The target is a MOSC domain-containing protein from Neisseriales: MPMLTALYRYPVKSAHGDALAHCRVDARGLPDDRSWMVADPDGRFITGRECPQLVTVAATVDEAGLHVAAPGREPLTVSRAAFTEPHPAVVWRDGFEAWHGPHAADDWFSDFLDRPVRLMHTGDTRRRVSAFPDIPLSFADGFPLLLIGDASRRQLEHWVGRPLEMARFRPNLVIDGADAFAEDGWKRLRIGEVELELVRPCERCVFTTIDPDTGVRSADGEPLRTLARYRRGERGVLFGQNALVRRGGMLTVGSAVEVLKAA

The starting binder is a nanobody: EVQLVESGGGLVQPGGSLRLSCAASGSLSNYILKAWYRQAPGKGRELVAGIDNRGETPYADSVKGRFTISRDNAKNTLYLQMNSLRPEDTAVYYCAFFQENRRRYIPSIYWGQGTLVTVSS

The site is mostly loops and strands. The binder's CDR1 lies against target residues A19 to A21, CDR2 gathers around H22, and the framework meets T252 to G254. CDR3 reaches across to T5, Y8 and helical residues such as R153 and A167. Numbering runs sequentially along each chain, without an antibody scheme.

All structures and outcomes here are model predictions, and experiments might show something different. Each step is compared with the baseline, the best design so far.

## Step 1: Positions 33, 106 and 109

What happens with L to W at position 33, I to K at 106 and I to K at 109? The design ranks far lower. The binder's L33 had rested on target A21 and I106 on D150 and V174, with I109 just grazing M3. Now the model cannot place the binder reliably. Extra bulk or the new charges could be responsible.

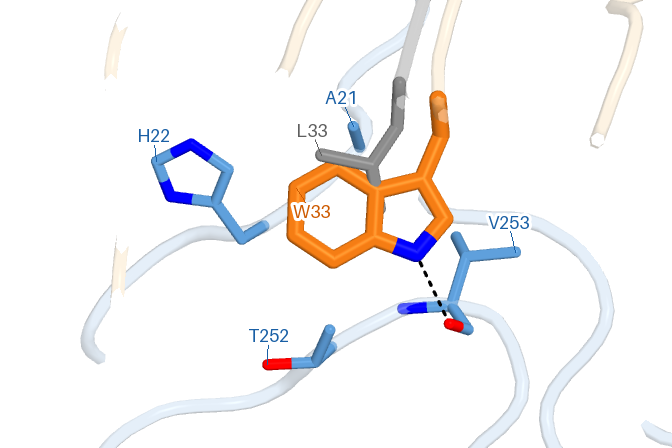
L to W at position 33 near target A21, H22 and V253, with the old side chain gray, the new one orange and target residues blue. Here and below, any dashes link polar atoms that lie close in one sampled model; a bond that most other predictions lack is treated as absent in the text.

## Step 2: Positions 54, 104 and 105

How about R to Y at position 54, R to L at 104 and Y to G at 105? This is a large predicted loss. In the baseline, the binder's R54 and R104 form salt bridges with target D18 and E157, though each also sits near an arginine. Y105 lies against Y8 and A167. The variant has no trustworthy pose to show which change matters.

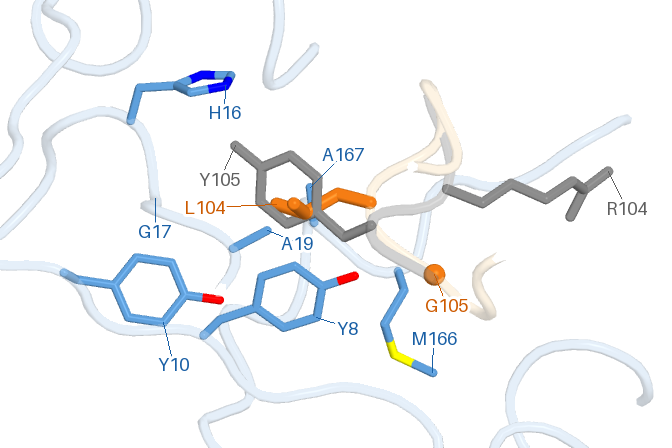
Y to G at position 105 and R to L at 104, with target Y8, M166 and A167.

## Step 3: Position 32

Does I to L at position 32 make a difference? It does: the design ranks higher and becomes the baseline. Leucine covers the same target residues as isoleucine, A19, L20 and A21. Elsewhere, the binder's R104 gains a backbone hydrogen bond with target M166, and I109 settles against T5. Moving the side chain's branch one carbon outward may let the whole binder sit more comfortably.

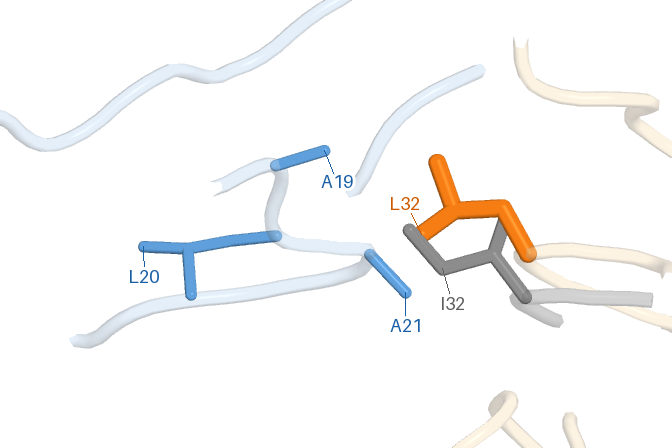
I to L at position 32, with target A19, L20 and A21.

## Step 4: Positions 33, 58 and 105

What comes of L to F at position 33, P to V at 58 and Y to G at 105? The result is a much poorer predicted binder. F33 adds target T252 to leucine's contacts with A21 and V253, and V58 still meets H22. Glycine, however, gives up tyrosine's broad contact around Y8, M166 and A167 and its hydrogen bond to the G17 backbone. The binder's D52 also stops packing against H22, and R54 loses its salt bridge. No single replacement can be blamed from this step.

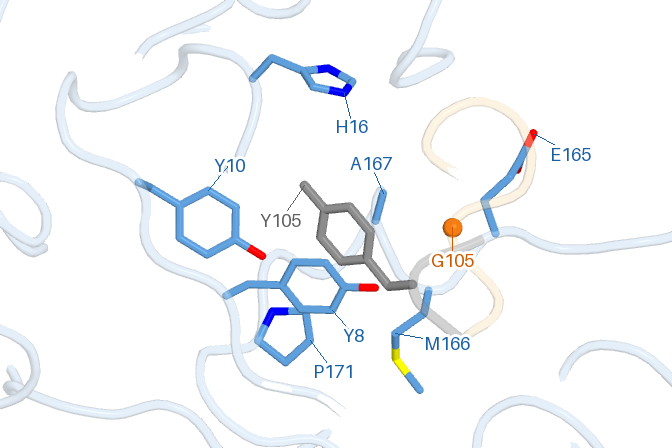
Y to G at position 105, with target Y8, Y10, M166 and A167.

## Step 5: Positions 54, 104 and 105 again

With L32 in place, how do R to Y at position 54, R to L at 104 and Y to G at 105 fare? Again the design ranks far lower. The baseline's salt bridges, its backbone bond to target M166 and its tyrosine contacts give way to an uncertain pose. L32 does not rescue this combination.

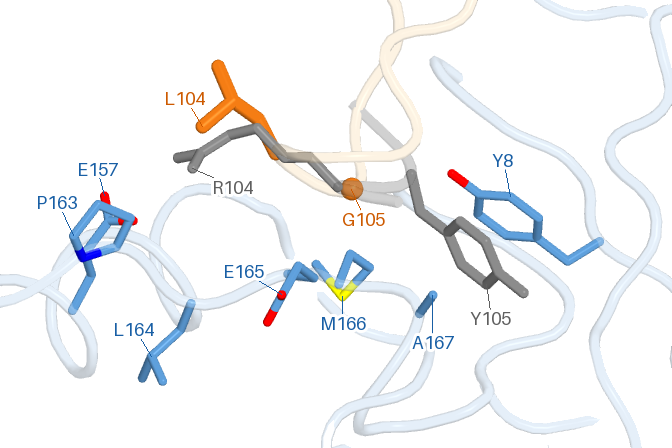
Y to G at position 105 and R to L at 104, with target Y8, E157 and M166.

## Step 6: Position 32 again

What does L to F at position 32 do? By the model, it makes the design much less likely to bind. Leucine lay along target A19 to A21, while phenylalanine yields no dependable pose. Since isoleucine and leucine both fit, a rigid ring is probably too large or the wrong shape here.

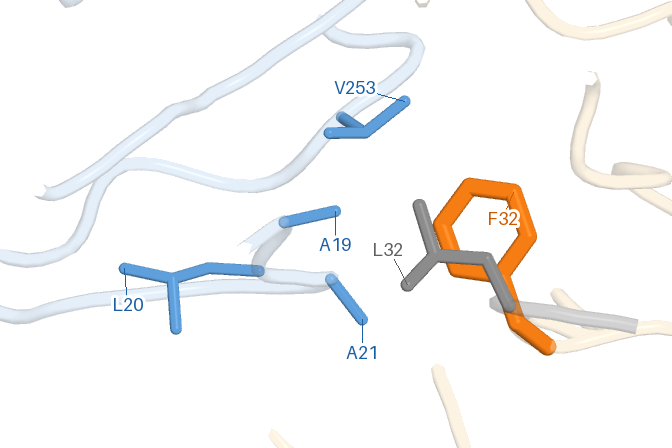
L to F at position 32, with target A19, L20, A21 and V253.

## Step 7: Position 56

And E to T at position 56? That is a predicted loss. The binder's glutamate lay against target H22 and hydrogen-bonded to it, whereas the shorter threonine hardly reaches it. CDR3 also loses its hydrogen bonds to the M166 and G17 backbones. Reach seems to matter at this position.

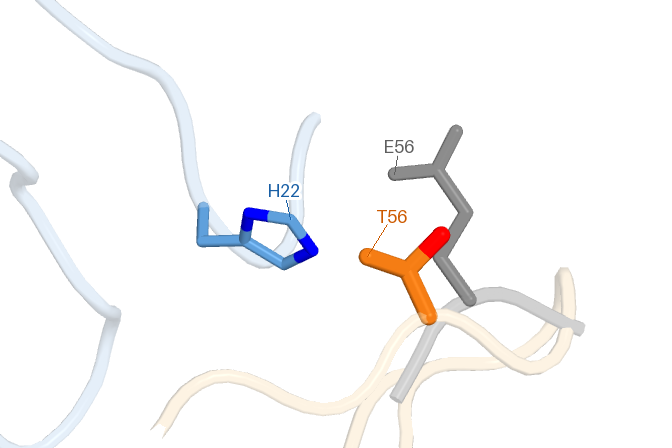
E to T at position 56, with target H22.

## Step 8: Positions 33, 53 and 104

Where do L to F at position 33, N to Q at 53 and R to L at 104 lead? They give a better predicted binder, and all three enter the baseline. F33 spreads over target A21, T252 and V253, while position 53 has no stable contact before or after. L104 keeps the backbone bond to M166, shedding both the salt bridge with E157 and the like charge beside R153.

The binder's Y105 moves from target Y8 toward E165 and D213, R54 loses its bridge to D18, and E56 loses its hydrogen bond to H22. Wider packing and less repulsion may outweigh these losses, but the credit is shared.

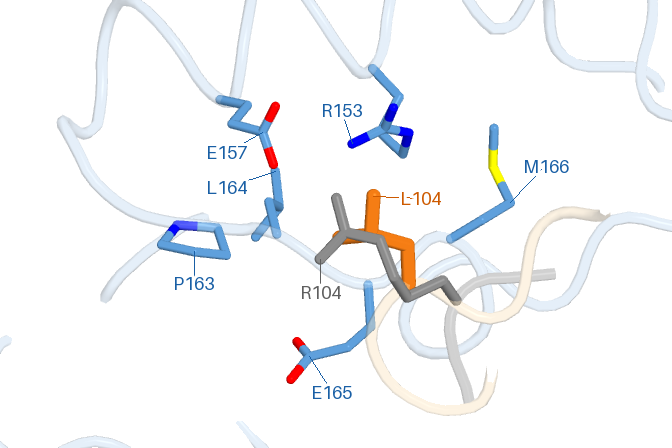
R to L at position 104, with target R153, E157 and M166.

## Step 9: Positions 34, 100 and 105

What follows from K to M at position 34, E to L at 100 and Y to G at 105? A predicted gain, and the trio carries forward. Position 34 makes no lasting target contact either way. L100 touches target A19 as glutamate did, offering a nonpolar partner for its methyl group.

G105 loses tyrosine's contacts with H16, E165, A167 and D213 but keeps a backbone hydrogen bond to Y8. The binder's P107 gains contact with T5, and I106 leaves D150. Glycine at 105 appeared in earlier losses, so its effect may depend on its companions. The tyrosine is evidently dispensable in this setting.

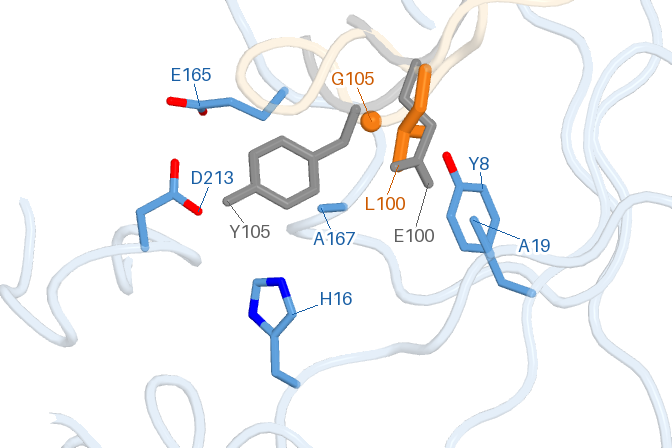
Y to G at position 105 and E to L at 100, with target Y8, A19, E165 and D213.

## Step 10: Positions 52, 103 and 104

How does the design respond to D to G at position 52, R to S at 103 and L to P at 104? It ranks far lower, and the pose shifts. Glycine loses aspartate's hydrogen bond and packing with target H22, and serine loses arginine's faint contact with E165. P104 lies against P163 to E165, but the backbone bond to M166 is gone, perhaps because proline has no amide hydrogen. The binder's G105 also lets go of Y8, so anchors are lost in both CDR2 and CDR3.

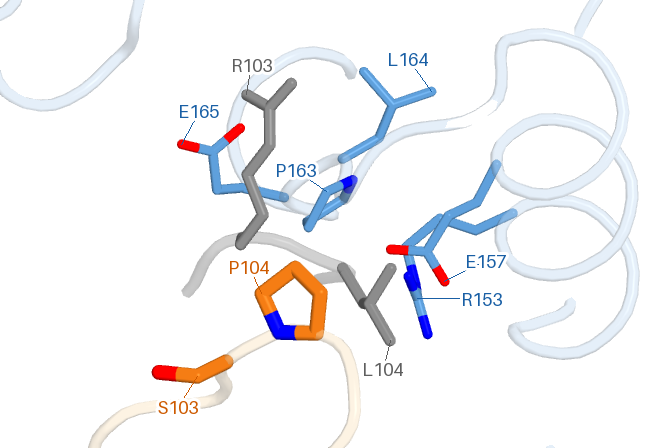
L to P at position 104 and R to S at 103 near target P163 to E165, with the old binder laid onto the new pose.

## Step 11: Positions 32, 58 and 106

What about L to I at position 32, P to S at 58 and I to L at 106? The predicted loss is large. These binder positions had met target A19 to A21, H22, and Y8 and M166, respectively, and now no reliable pose emerges. Isoleucine at 32 gave a pose in the starting design, so that reversal alone is an unlikely explanation.

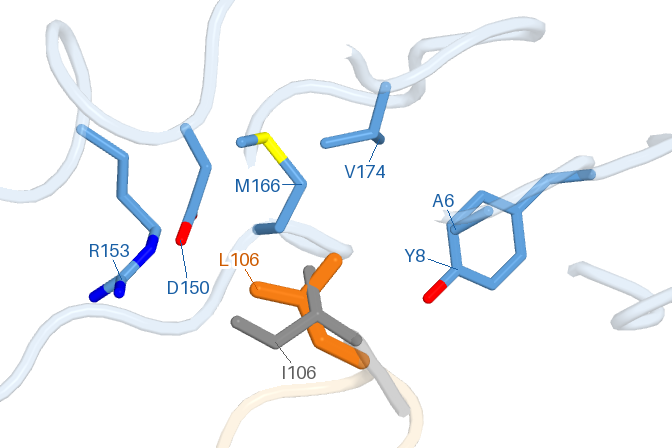
I to L at position 106, with target Y8, M166 and V174.

## Step 12: Position 106

What is the effect of I to N at position 106? The design is much less likely to bind, by the model. Isoleucine lay against target M166 with its backbone bonded to Y8. Asparagine instead hydrogen-bonds to R153 and to the backbones of L164 and M166. Meanwhile, the binder's L104 loses its backbone bond and P107 leaves T5. The new polar contacts apparently do not make up for the lost nonpolar packing and backbone bonds.

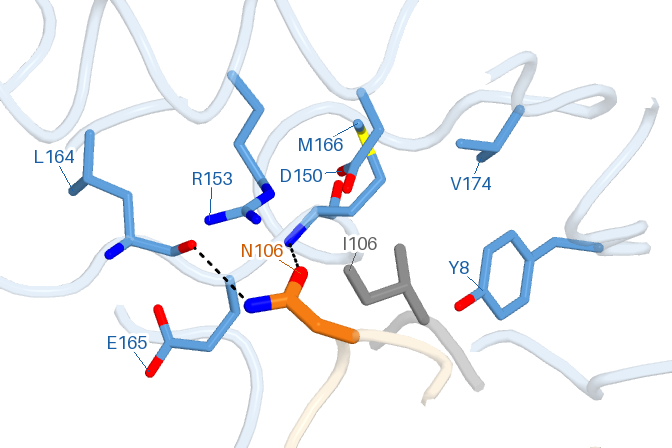
I to N at position 106, with target Y8, R153, L164 and M166.

## Step 13: Positions 52, 106 and 109

How do D to P at position 52, I to L at 106 and I to Q at 109 turn out? They make a far poorer predicted binder. P52 touches target H22 but cannot supply aspartate's hydrogen bond. L106 keeps isoleucine's contacts and adds V174, while Q109 only brushes T5, where isoleucine had packed. Despite new polar contacts from the binder's R45 and R54, its L32, E56 and P107 each lose packing. The weakened hold around H22 and T5 may be the cause.

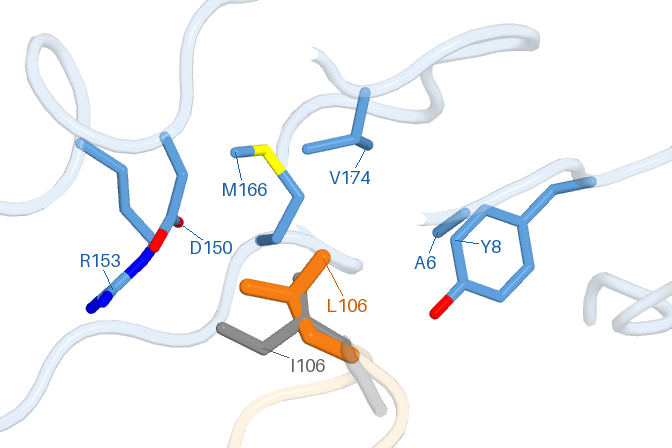
I to L at position 106, with target A6, Y8, M166 and V174.

## Step 14: Positions 56, 58 and 100

What results from E to I at position 56, P to V at 58 and L to D at 100? The design falls far down the ranking. I56 and V58 both stay against target H22. D100 only skims Y8 and A19, where leucine had rested on A19. A short, charged side chain may suit that spot poorly, though the other replacements could equally be responsible.

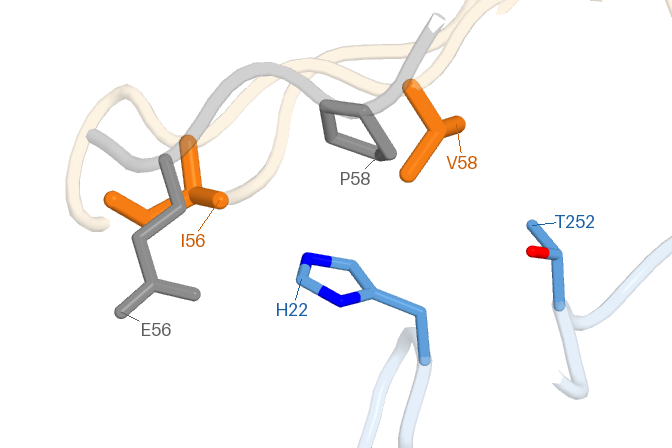
P to V at position 58 and E to I at 56, with target H22 and T252.

## Step 15: Position 58

What does P to V at position 58 do alone? It brings a large predicted loss. Both residues lie against target H22, so the contacts do not explain it. Proline's ring may hold the binder's backbone in a useful shape, which would fit the losses in steps 4, 11 and 14 too.

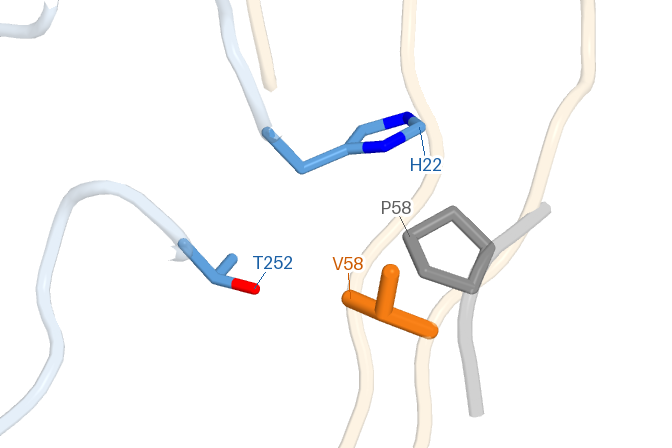
P to V at position 58, with target H22 and T252.

## Step 16: Position 52

Does D to E at position 52 matter? Yes, the design ranks far lower. Glutamate keeps the hydrogen bond and packing with target H22 and also reaches A21. The binder's R54 and E56 even regain their bonds to D18 and H22. These contacts offer no explanation, although a longer side chain may strain a spacing that suits aspartate.

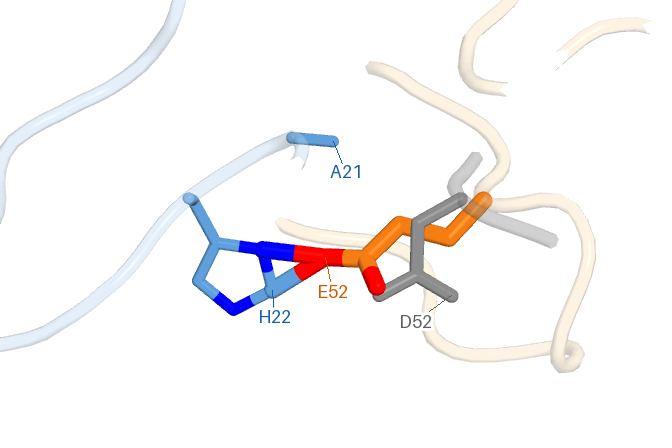
D to E at position 52, with target A21 and H22.

## Step 17: Positions 52, 98 and 107

What happens with D to I at position 52, F to Y at 98 and P to I at 107? By the model, binding becomes much less likely. In the baseline, D52 bonds to target H22, F98 covers V253 and G254, and P107 rests on T5 and A6. The variant cannot be placed with confidence. Losing aspartate fits the other results at 52, but the three effects cannot be separated.

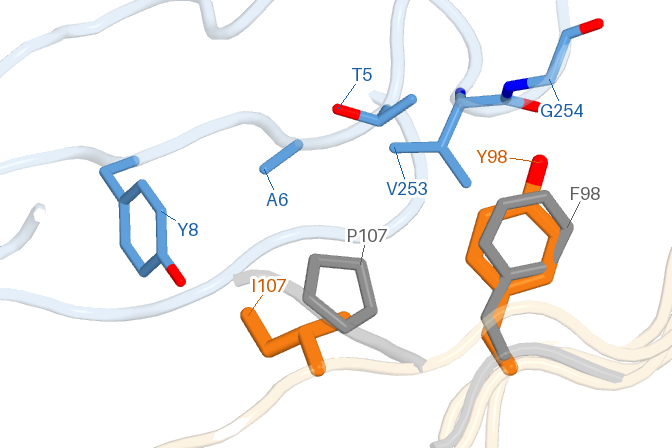
P to I at position 107 and F to Y at 98 near target T5, A6, V253 and G254, with the variant laid onto the earlier design's pose.

## What the target wants

The best design comes from step 9. It ranks far above the start, has a confidently predicted interface, and carries L32, F33, M34, Q53, L100, L104 and G105.

Its sequence is: EVQLVESGGGLVQPGGSLRLSCAASGSLSNYLFMAWYRQAPGKGRELVAGIDQRGETPYADSVKGRFTISRDNAKNTLYLQMNSLRPEDTAVYYCAFFQLNRRLGIPSIYWGQGTLVTVSS

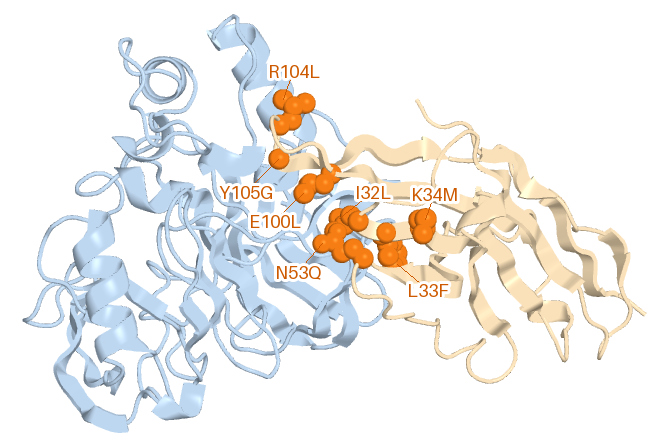
The final complex, with the target pale blue, the binder pale orange and side chains that differ from the start as orange spheres.

The predictions favor a nonpolar surface against target A19 to A21 and T252 to G254. Leucine at binder position 32 has the clearest support, ranking above both isoleucine and phenylalanine. F33, L47, F98 and L100 complete that surface, and Y37 bonds to the V253 backbone, though none is tested alone.

Around target H22, they favor a short acidic side chain at binder position 52, glutamate's reach at 56 and proline at 58. Nearby, R54 ends up paired with target E63, but its own contribution is never isolated.

In CDR3, they favor backbone hydrogen bonds from binder positions 104 to 106 to target M166 and Y8, with isoleucine at 106 against M166. P107, I109 and W111 cover the target's A6, T5 and M3.

The replacements to avoid, by these predictions, are phenylalanine at 32, glutamate at 52, threonine at 56, valine at 58 and asparagine at 106. Added hydrogen bonds and salt bridges are a poor guide here, since several variants gain them and still rank far lower.